User: The cell cycle response regulator DivK offers a site where small, greasy helix side chains lie among charged residues, beside a loop with exposed backbone. How can a nanobody cover the nonpolar parts while satisfying the polar ones?

The target sequence is MAKILIIEDNITNMKLASFLLERYGHTVLQAMEAETGQQLAQKEKPDLILMDIQLPDRDGLTLTRMLKSDPATTSIKIIALTAFVMKGDEEKIRAAGCDGYIAKPFHHQEFMAVIEAALT

The starting nanobody is QVQLQESGGGLVQAGGSLRLSCAAAGRDFILKGMGWFRQAPGKEREFVGTMVIRKGRIYYADSVKGRFIISRDNAKNTVYLQMNSLKPEDTAVYYCAALVRPPGESSIRWYWGQGTQVTVSS

Predicted structure:
């Protein structure tokens, strides 16, 4: 069991990700904007963050860099949620400090396999 | 560097069985997951199944659940895909895939084998 923060502005993606993680026994925290997500990450210290790269108020990679540069949150694992995995996108995700990524739309069982592998 | 080697593909009649194997080789990497993807002609690559190594839990695509079985040789970094009750829709190139944390890195990534053809005739 892990505490997982989802930072995602799309309600359908948020509901699906929450449903899958909760069915596998994880506690889920939700944030619809980068600012709320940052506050919850600092307050709740989750084990893992699912970080939508495209958020309405701030670039998710910028938030990732900030969390990874702060000693209080640098140990939190961050998995990017991204609509595009083109040549060069994976390198940008890694350079920001992400611990992995999942392409959207995500396959339910692949999603769970990546999240569970990242938690080990 | 991690290197993946698949074997065991071939031609089989519908209703038949086939077993694929994949060995992971290399130095100083941490293996987090291992499994299979497939790609049929003209289609995008699709997830088949993956074992999360530390937990031993296996995630299967709905299309293969109950027919395909992933297993691991605990003594080696080798996984198998036992494919039973094969259908023509299972025809594809099957890729071994590993979730690996490379040496000196904090992130996990998928690494891919070269693929092996499975053809299921009706």
């Amino acid at each position: 069991m892990a505490k997982i923060l989802i930072i995602e502005d799309n309600i359908t993606n948020m509901k699906l990700a929450s449903f899958l993680l909760e069915r596998y026994g994880h506690t889920v925290l939700q944030a619809m904007e980068a600012e709320t997500g940052q506050q919850l990450a600092q307050k709740e210290k989750p084990d893992l963050i699912l970080m939508d790269i495209q958020l309405p108020d701030r670039d998710g990679l910028t938030l990732t860099r900030m969390l990874k540069s702060d000693p209080a949150t640098t140990s939190i694992k961050i998995i990017a949620l991204t609509a595009f995995v083109m040549k060069g996108d994976e390198e940008k995700i890694r350079a920001a400090g992400c611990d992995g990524y999942i392409a959207k739309p995500f396959h339910h069982q692949e999603f769970m396999a990546v999240i569970e592998a990242a938690l080990t | 560097q991690v290197q993946l080697q698949e074997s065991g593909g071939g031609l089989v009649q519908a209703g038949g069985s086939l077993r694929l194997s994949c060995a992971a080789a290399g130095r100083d990497f941490i293996l987090k997951g291992m499994g299979w993807f497939r790609q049929a002609p003209g289609k995008e690559r699709e997830f088949v199944g993956t074992m999360v190594i530390r937990k031993g839990r296996i995630y299967y695509a709905d299309s293969v659940k109950g027919r395909f079985i992933i297993s691991r040789d605990n003594a080696k970094n080798t996984v198998y895909l036992q494919m039973n009750s094969l259908k023509p829709e299972d025809t594809a190139v099957y890729y071994c895939a590993a979730l690996v944390r490379p040496p000196g890195e904090s992130s996990i990534r998928w690494y891919w084998g070269q693929g092996t053809q499975v053809t299921v005739s009706s």

Expert: We can compare each mutant with the baseline, the best design so far. Structures and outcomes are all computed rather than measured, with each swap's effect inferred from the modelled interface. Numbering runs sequentially along each chain, without an antibody scheme.

User: What does K32M do in the binder's CDR1?

Expert: Predicted binding is reduced. Lysine hydrogen-bonds to the backbone of target T120, whereas methionine rests against target A117. Its side chain cannot donate that bond, and the nonpolar contact seems a poor replacement.

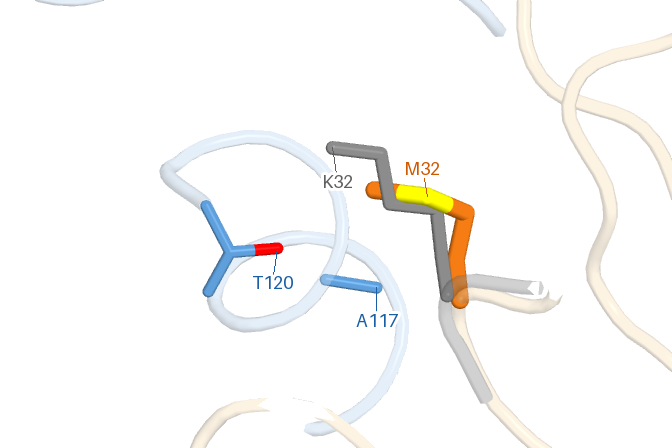
K32M is shown near target A117 and T120, with the old side chain gray, the new one orange and target residues blue. Only one of the repeated predictions is pictured each time, with dashes for its possible hydrogen bonds; the text counts only contacts that most of the models share.

User: And I108S, in CDR3?

Expert: Predicted affinity is far lower. Isoleucine lies against target A118 while its backbone hydrogen-bonds to that of target D99. With serine, no reliable binding arrangement emerges. Serine has the same backbone groups, so the missing nonpolar bulk may be what holds this stretch in place.

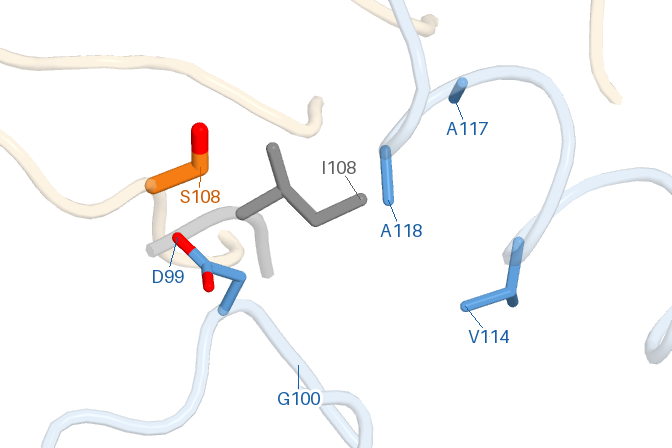
I108S is shown with target D99, V114, A117 and A118.

User: How does K32Y fare?

Expert: It scores far below the baseline, and the model cannot place the binder with confidence. The ring may fit badly where flexible lysine reaches the backbone of target T120, though there are no dependable new contacts to judge from.

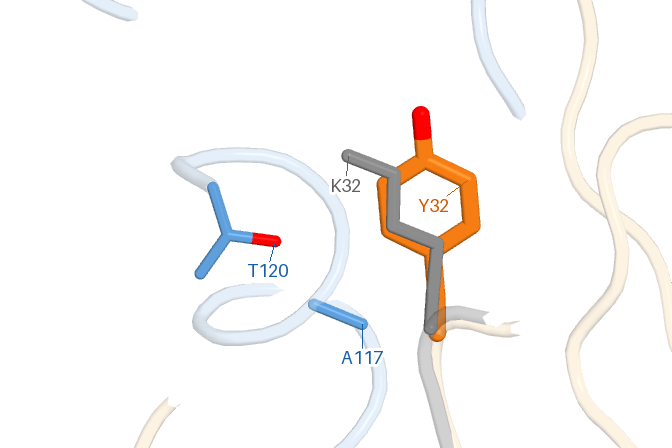
K32Y is shown beside target A117 and T120.

User: What about S107L in CDR3?

Expert: Predicted binding is improved, and this mutant becomes the baseline. Serine touches only target D99, while leucine spreads across target R94, C98, D99, G100 and Y101. Binder S106 also gains a hydrogen bond to the target's C98 backbone, and binder R109 a salt bridge with target E90. Leucine probably fills a shallow hollow between helix and strand, settling its neighbours too.

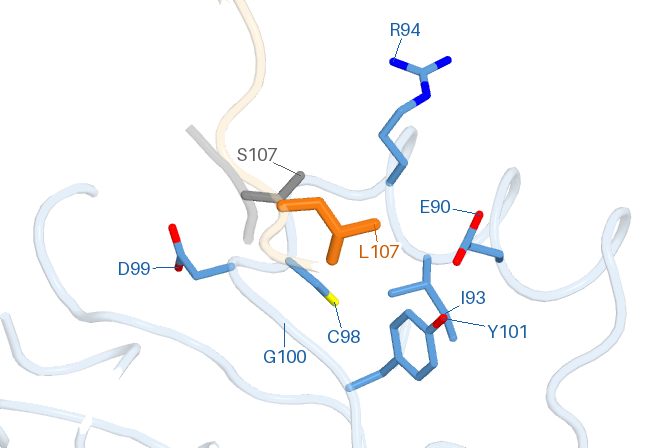
S107L is shown among target R94, C98, D99, G100 and Y101.

User: What happens with K32H?

Expert: The mutant is a poorer predicted binder. Histidine replaces lysine's bond to the target's T120 backbone with hydrogen bonds to T120 and the backbone of target A117. However, binder I108 loses its packing against target A117 and A118, which may outweigh them. Lysine stays.

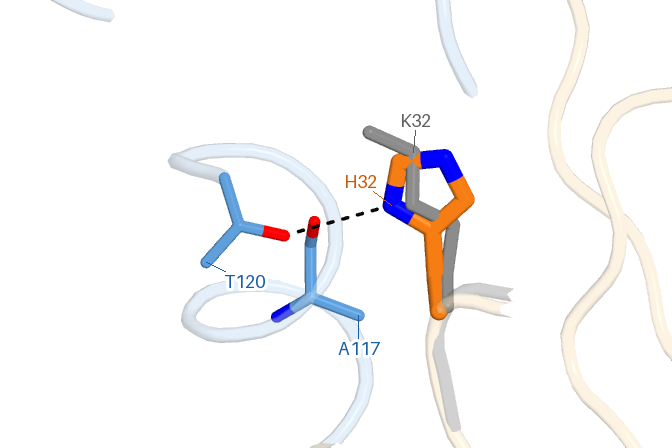
K32H is shown with target A117 and T120.

User: And S106W in CDR3?

Expert: Predicted affinity is lower. Serine's hydrogen bond to the target's C98 backbone disappears, and tryptophan only grazes target C98 and D99. Binder R57, L107 and I108 also lose touch with target Y24, D99 and A117, respectively. The rigid ring seems to unsettle the interface while burying little of itself.

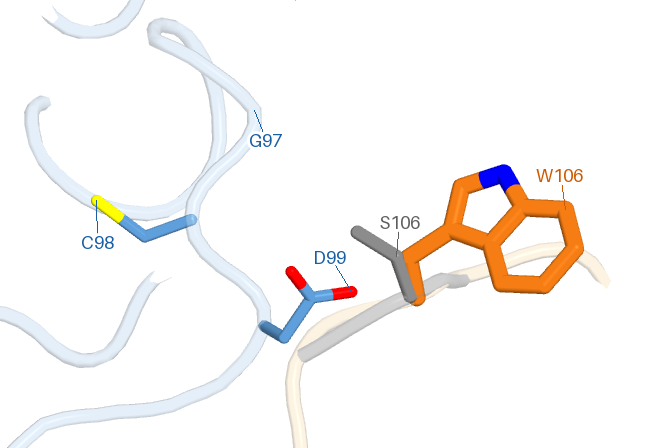
S106W is shown next to target G97, C98 and D99.

User: What does L99F do in the binder's CDR3?

Expert: It scores below the baseline. Leucine rests on target V114, and phenylalanine reaches both V114 and target A117. Binder I108 loses A117, while binder K32 gains it but comes near the similarly charged target K77. Although binder L107 picks up target E90, the larger ring may mostly be crowding its neighbours.

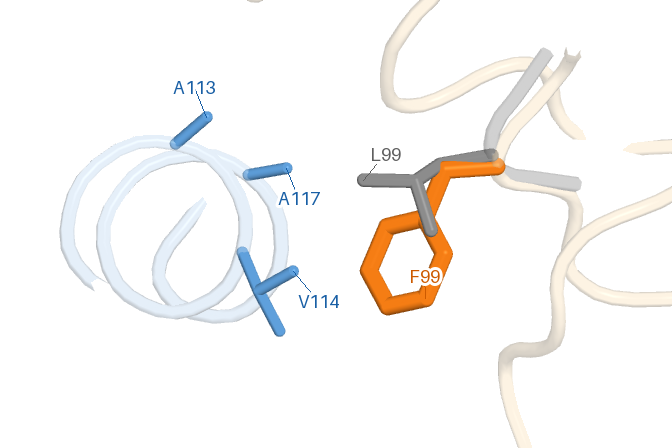
L99F is shown against target A113, V114 and A117.

User: How about L107A?

Expert: Predicted binding is reduced. Of leucine's spread from target R94 to Y101, alanine keeps only D99. Binder S106 loses its bond to target C98, and binder R109 its salt bridge with target E90. This reverses the gains from S107L, suggesting that the benefit needs leucine's bulk and not merely the removal of serine's hydroxyl.

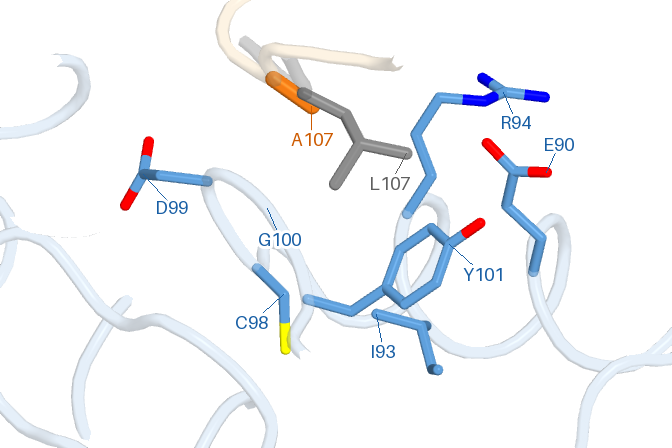
L107A is shown among target R94, C98, D99, G100 and Y101.

User: What comes of V52N in CDR2?

Expert: Predicted binding is essentially unchanged. Valine touches target A113 and E116; asparagine keeps E116 and hydrogen-bonds to target T120. Binder Y59 gains a hydrogen bond to E116, but binder K55 loses its salt bridge there, and nearby packing reshuffles. Gains and losses appear to cancel, and the baseline keeps valine.

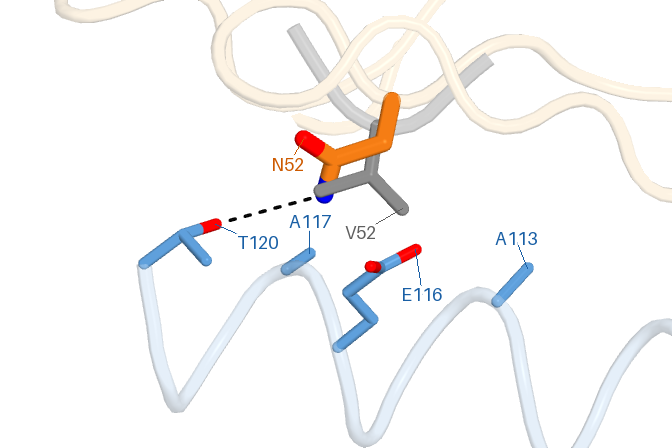
V52N is shown with target A113, E116, A117 and T120.

User: And R101W in the binder's CDR3?

Expert: This is a poorer predicted binder. Arginine has no consistent contact with the target, whereas tryptophan leans on target K77 and D99. Binder L107 gains target E90, but binder S106 loses its bond to the target's C98 backbone. A ring against charged residues may offer too little to pay for disturbing the loop.

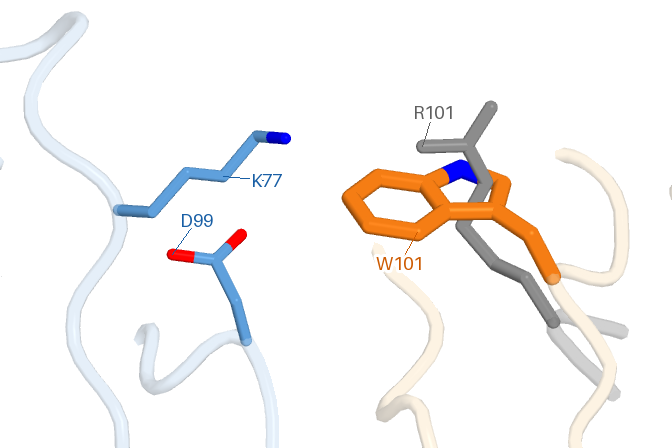
R101W is shown near target K77 and D99.

User: What does S106R do?

Expert: Predicted affinity is higher, so the swap joins S107L in the baseline. In place of serine's hydrogen bond to target C98, arginine lies along target K68, G97, C98 and D99. Its positive charge is close to that of K68, which should be unfavorable. The likely compensation is a long, flexible side chain that follows this loop as tryptophan does not.

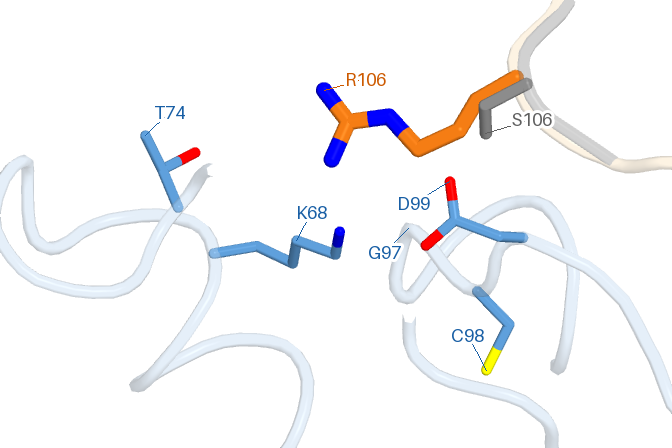
S106R is shown alongside target K68, G97, C98 and D99.

User: How does I108M compare?

Expert: It scores above the baseline and is carried forward. Both residues make the backbone hydrogen bond with target D99 and cover target A117 and A118, so the contacts do not explain the gain. Unbranched methionine may fit more comfortably while supplying the nonpolar bulk that serine lacks.

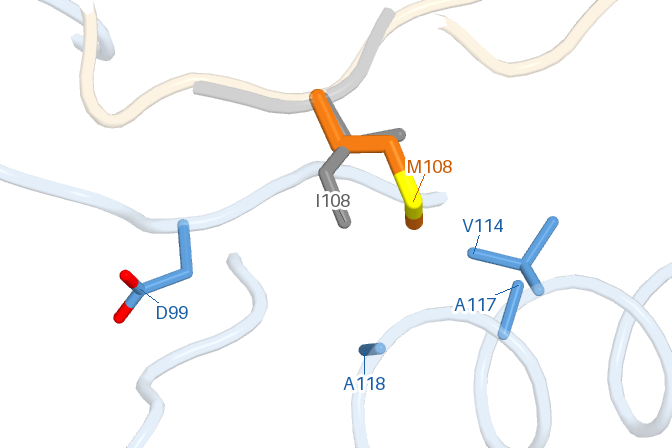
I108M is shown with target D99, V114, A117 and A118.

User: What about R109Q in the binder's CDR3?

Expert: Predicted affinity is about the same. Arginine forms a salt bridge with target E90 but sits near the positive target R94. Glutamine hydrogen-bonds to both, and binder M108 gains contact with target V114. Giving up an attraction and a repulsion together plausibly evens out. Arginine remains.

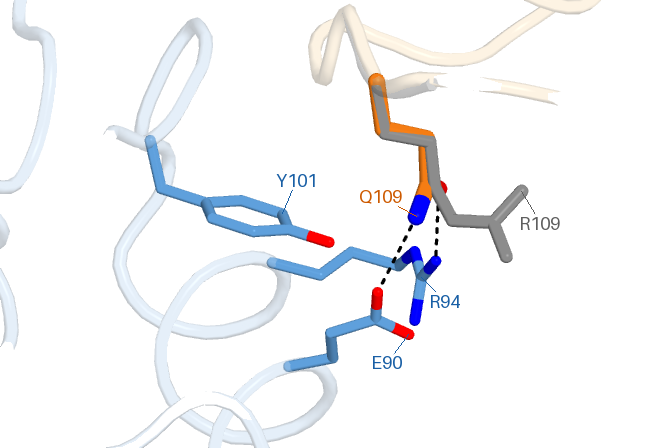
R109Q is shown beside target E90, R94 and Y101.

User: And Y59N in CDR2?

Expert: Predicted binding is sharply reduced. Tyrosine spans target Y24, Q109, M112, A113 and E116, while asparagine makes just a hydrogen bond to Y24. Binder T50 also loses target A113. New contacts, including a salt bridge from binder R57 to target E116, apparently cannot replace the ring's broad coverage.

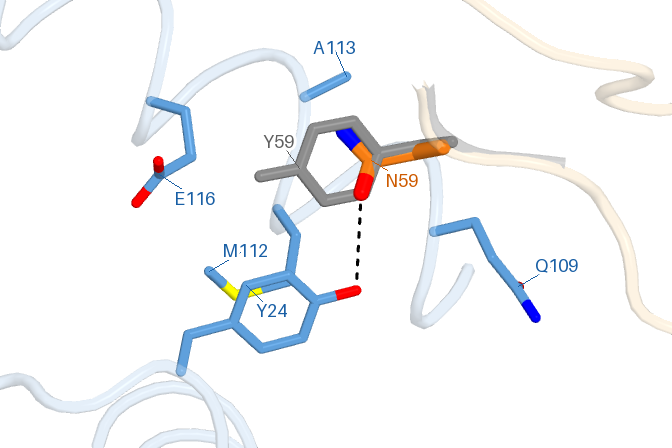
Y59N is shown among target Y24, Q109, M112, A113 and E116.

User: What happens with R54A in CDR2?

Expert: The mutant scores level with the baseline, which keeps arginine. Either residue touches target T120, so arginine's length and charge seem to contribute little here.

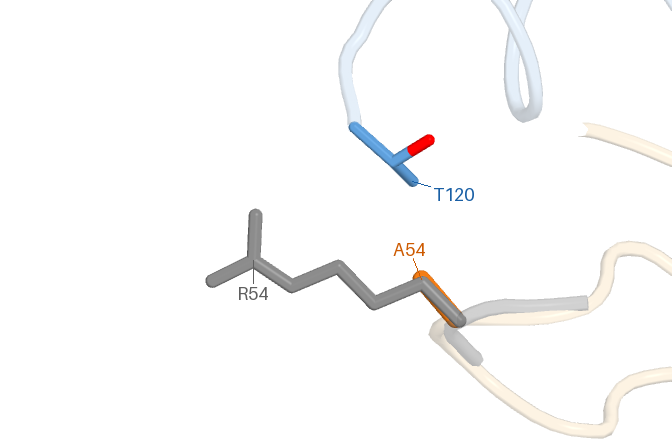
R54A is shown next to target T120.

User: How does T50K fare in CDR2?

Expert: It is a much poorer predicted binder. Threonine sits against target A113, and with lysine the model finds no trustworthy complex. A long, charged side chain probably has neither room nor a partner against this nonpolar stretch of helix.

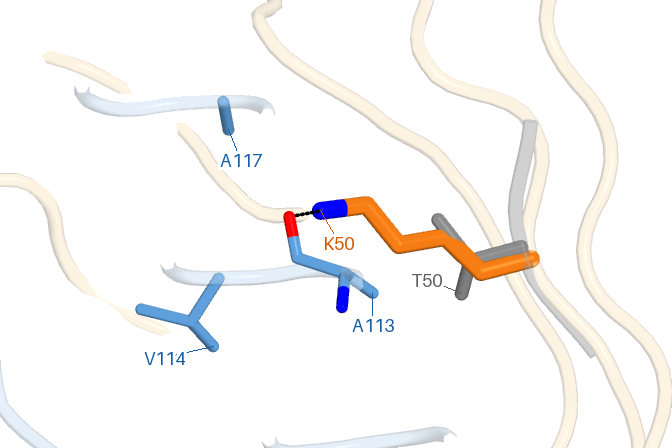
T50K is shown facing target A113, V114 and A117.

User: And Y59T?

Expert: Predicted affinity is much lower. Threonine retains only target Q109 from tyrosine's broad footprint, and binder V52 loses target A113. Binder K32 and R57 gain contacts, as with Y59N, again without rescuing the mutant. Both results suggest that a small polar residue leaves too much of this surface uncovered.

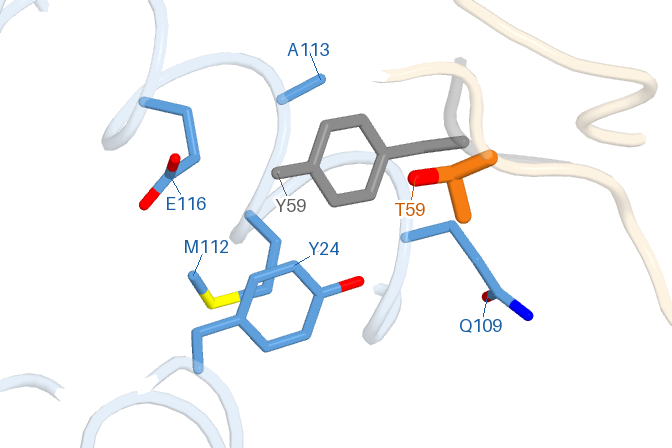
Y59T is shown among target Y24, Q109, M112, A113 and E116.

User: Which design comes out best, and what does this target want?

Expert: The best combines S106R, S107L and I108M. It is a far better predicted binder than the start, with a confidently modelled interface.

Its sequence is QVQLQESGGGLVQAGGSLRLSCAAAGRDFILKGMGWFRQAPGKEREFVGTMVIRKGRIYYADSVKGRFIISRDNAKNTVYLQMNSLKPEDTAVYYCAALVRPPGERLMRWYWGQGTQVTVSS

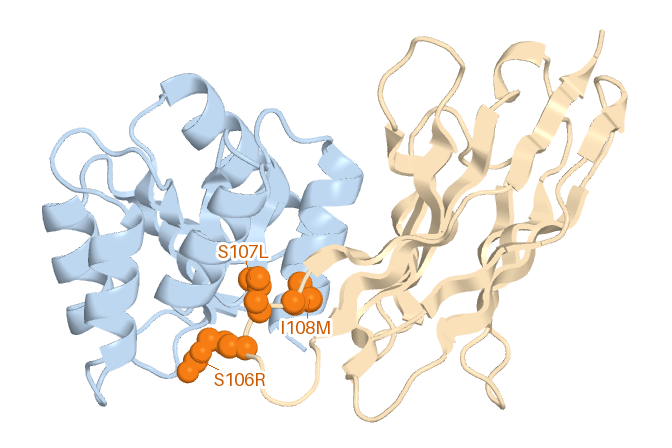
The whole final complex is shown with the target pale blue, the binder pale orange and the changed side chains as orange spheres.

The predictions favor a CDR3 that lies closely along the target's loop and strand. That means flexible arginine at binder 106, leucine at 107 to cover target R94, C98 and G100, and a sizeable nonpolar residue at 108, preferably methionine, over target A117 and A118 with a backbone bond to target D99.

Along the target's helix, they favor tyrosine at binder 59, compact threonine at 50, leucine at 99 and lysine at 32 to reach the target's T120 backbone. Binder F37, F47 and W110 also pack on the target, but their importance is untested. Binder positions 52, 54 and 109 each tolerate the substitution tried.

The changes to avoid, by these predictions, are small side chains at binder 59, 107 or 108, lysine at 50, methionine at 32, and aromatic rings at 32, 99, 101 or 106. An added contact is a poor bargain when it dislodges the ones beside it.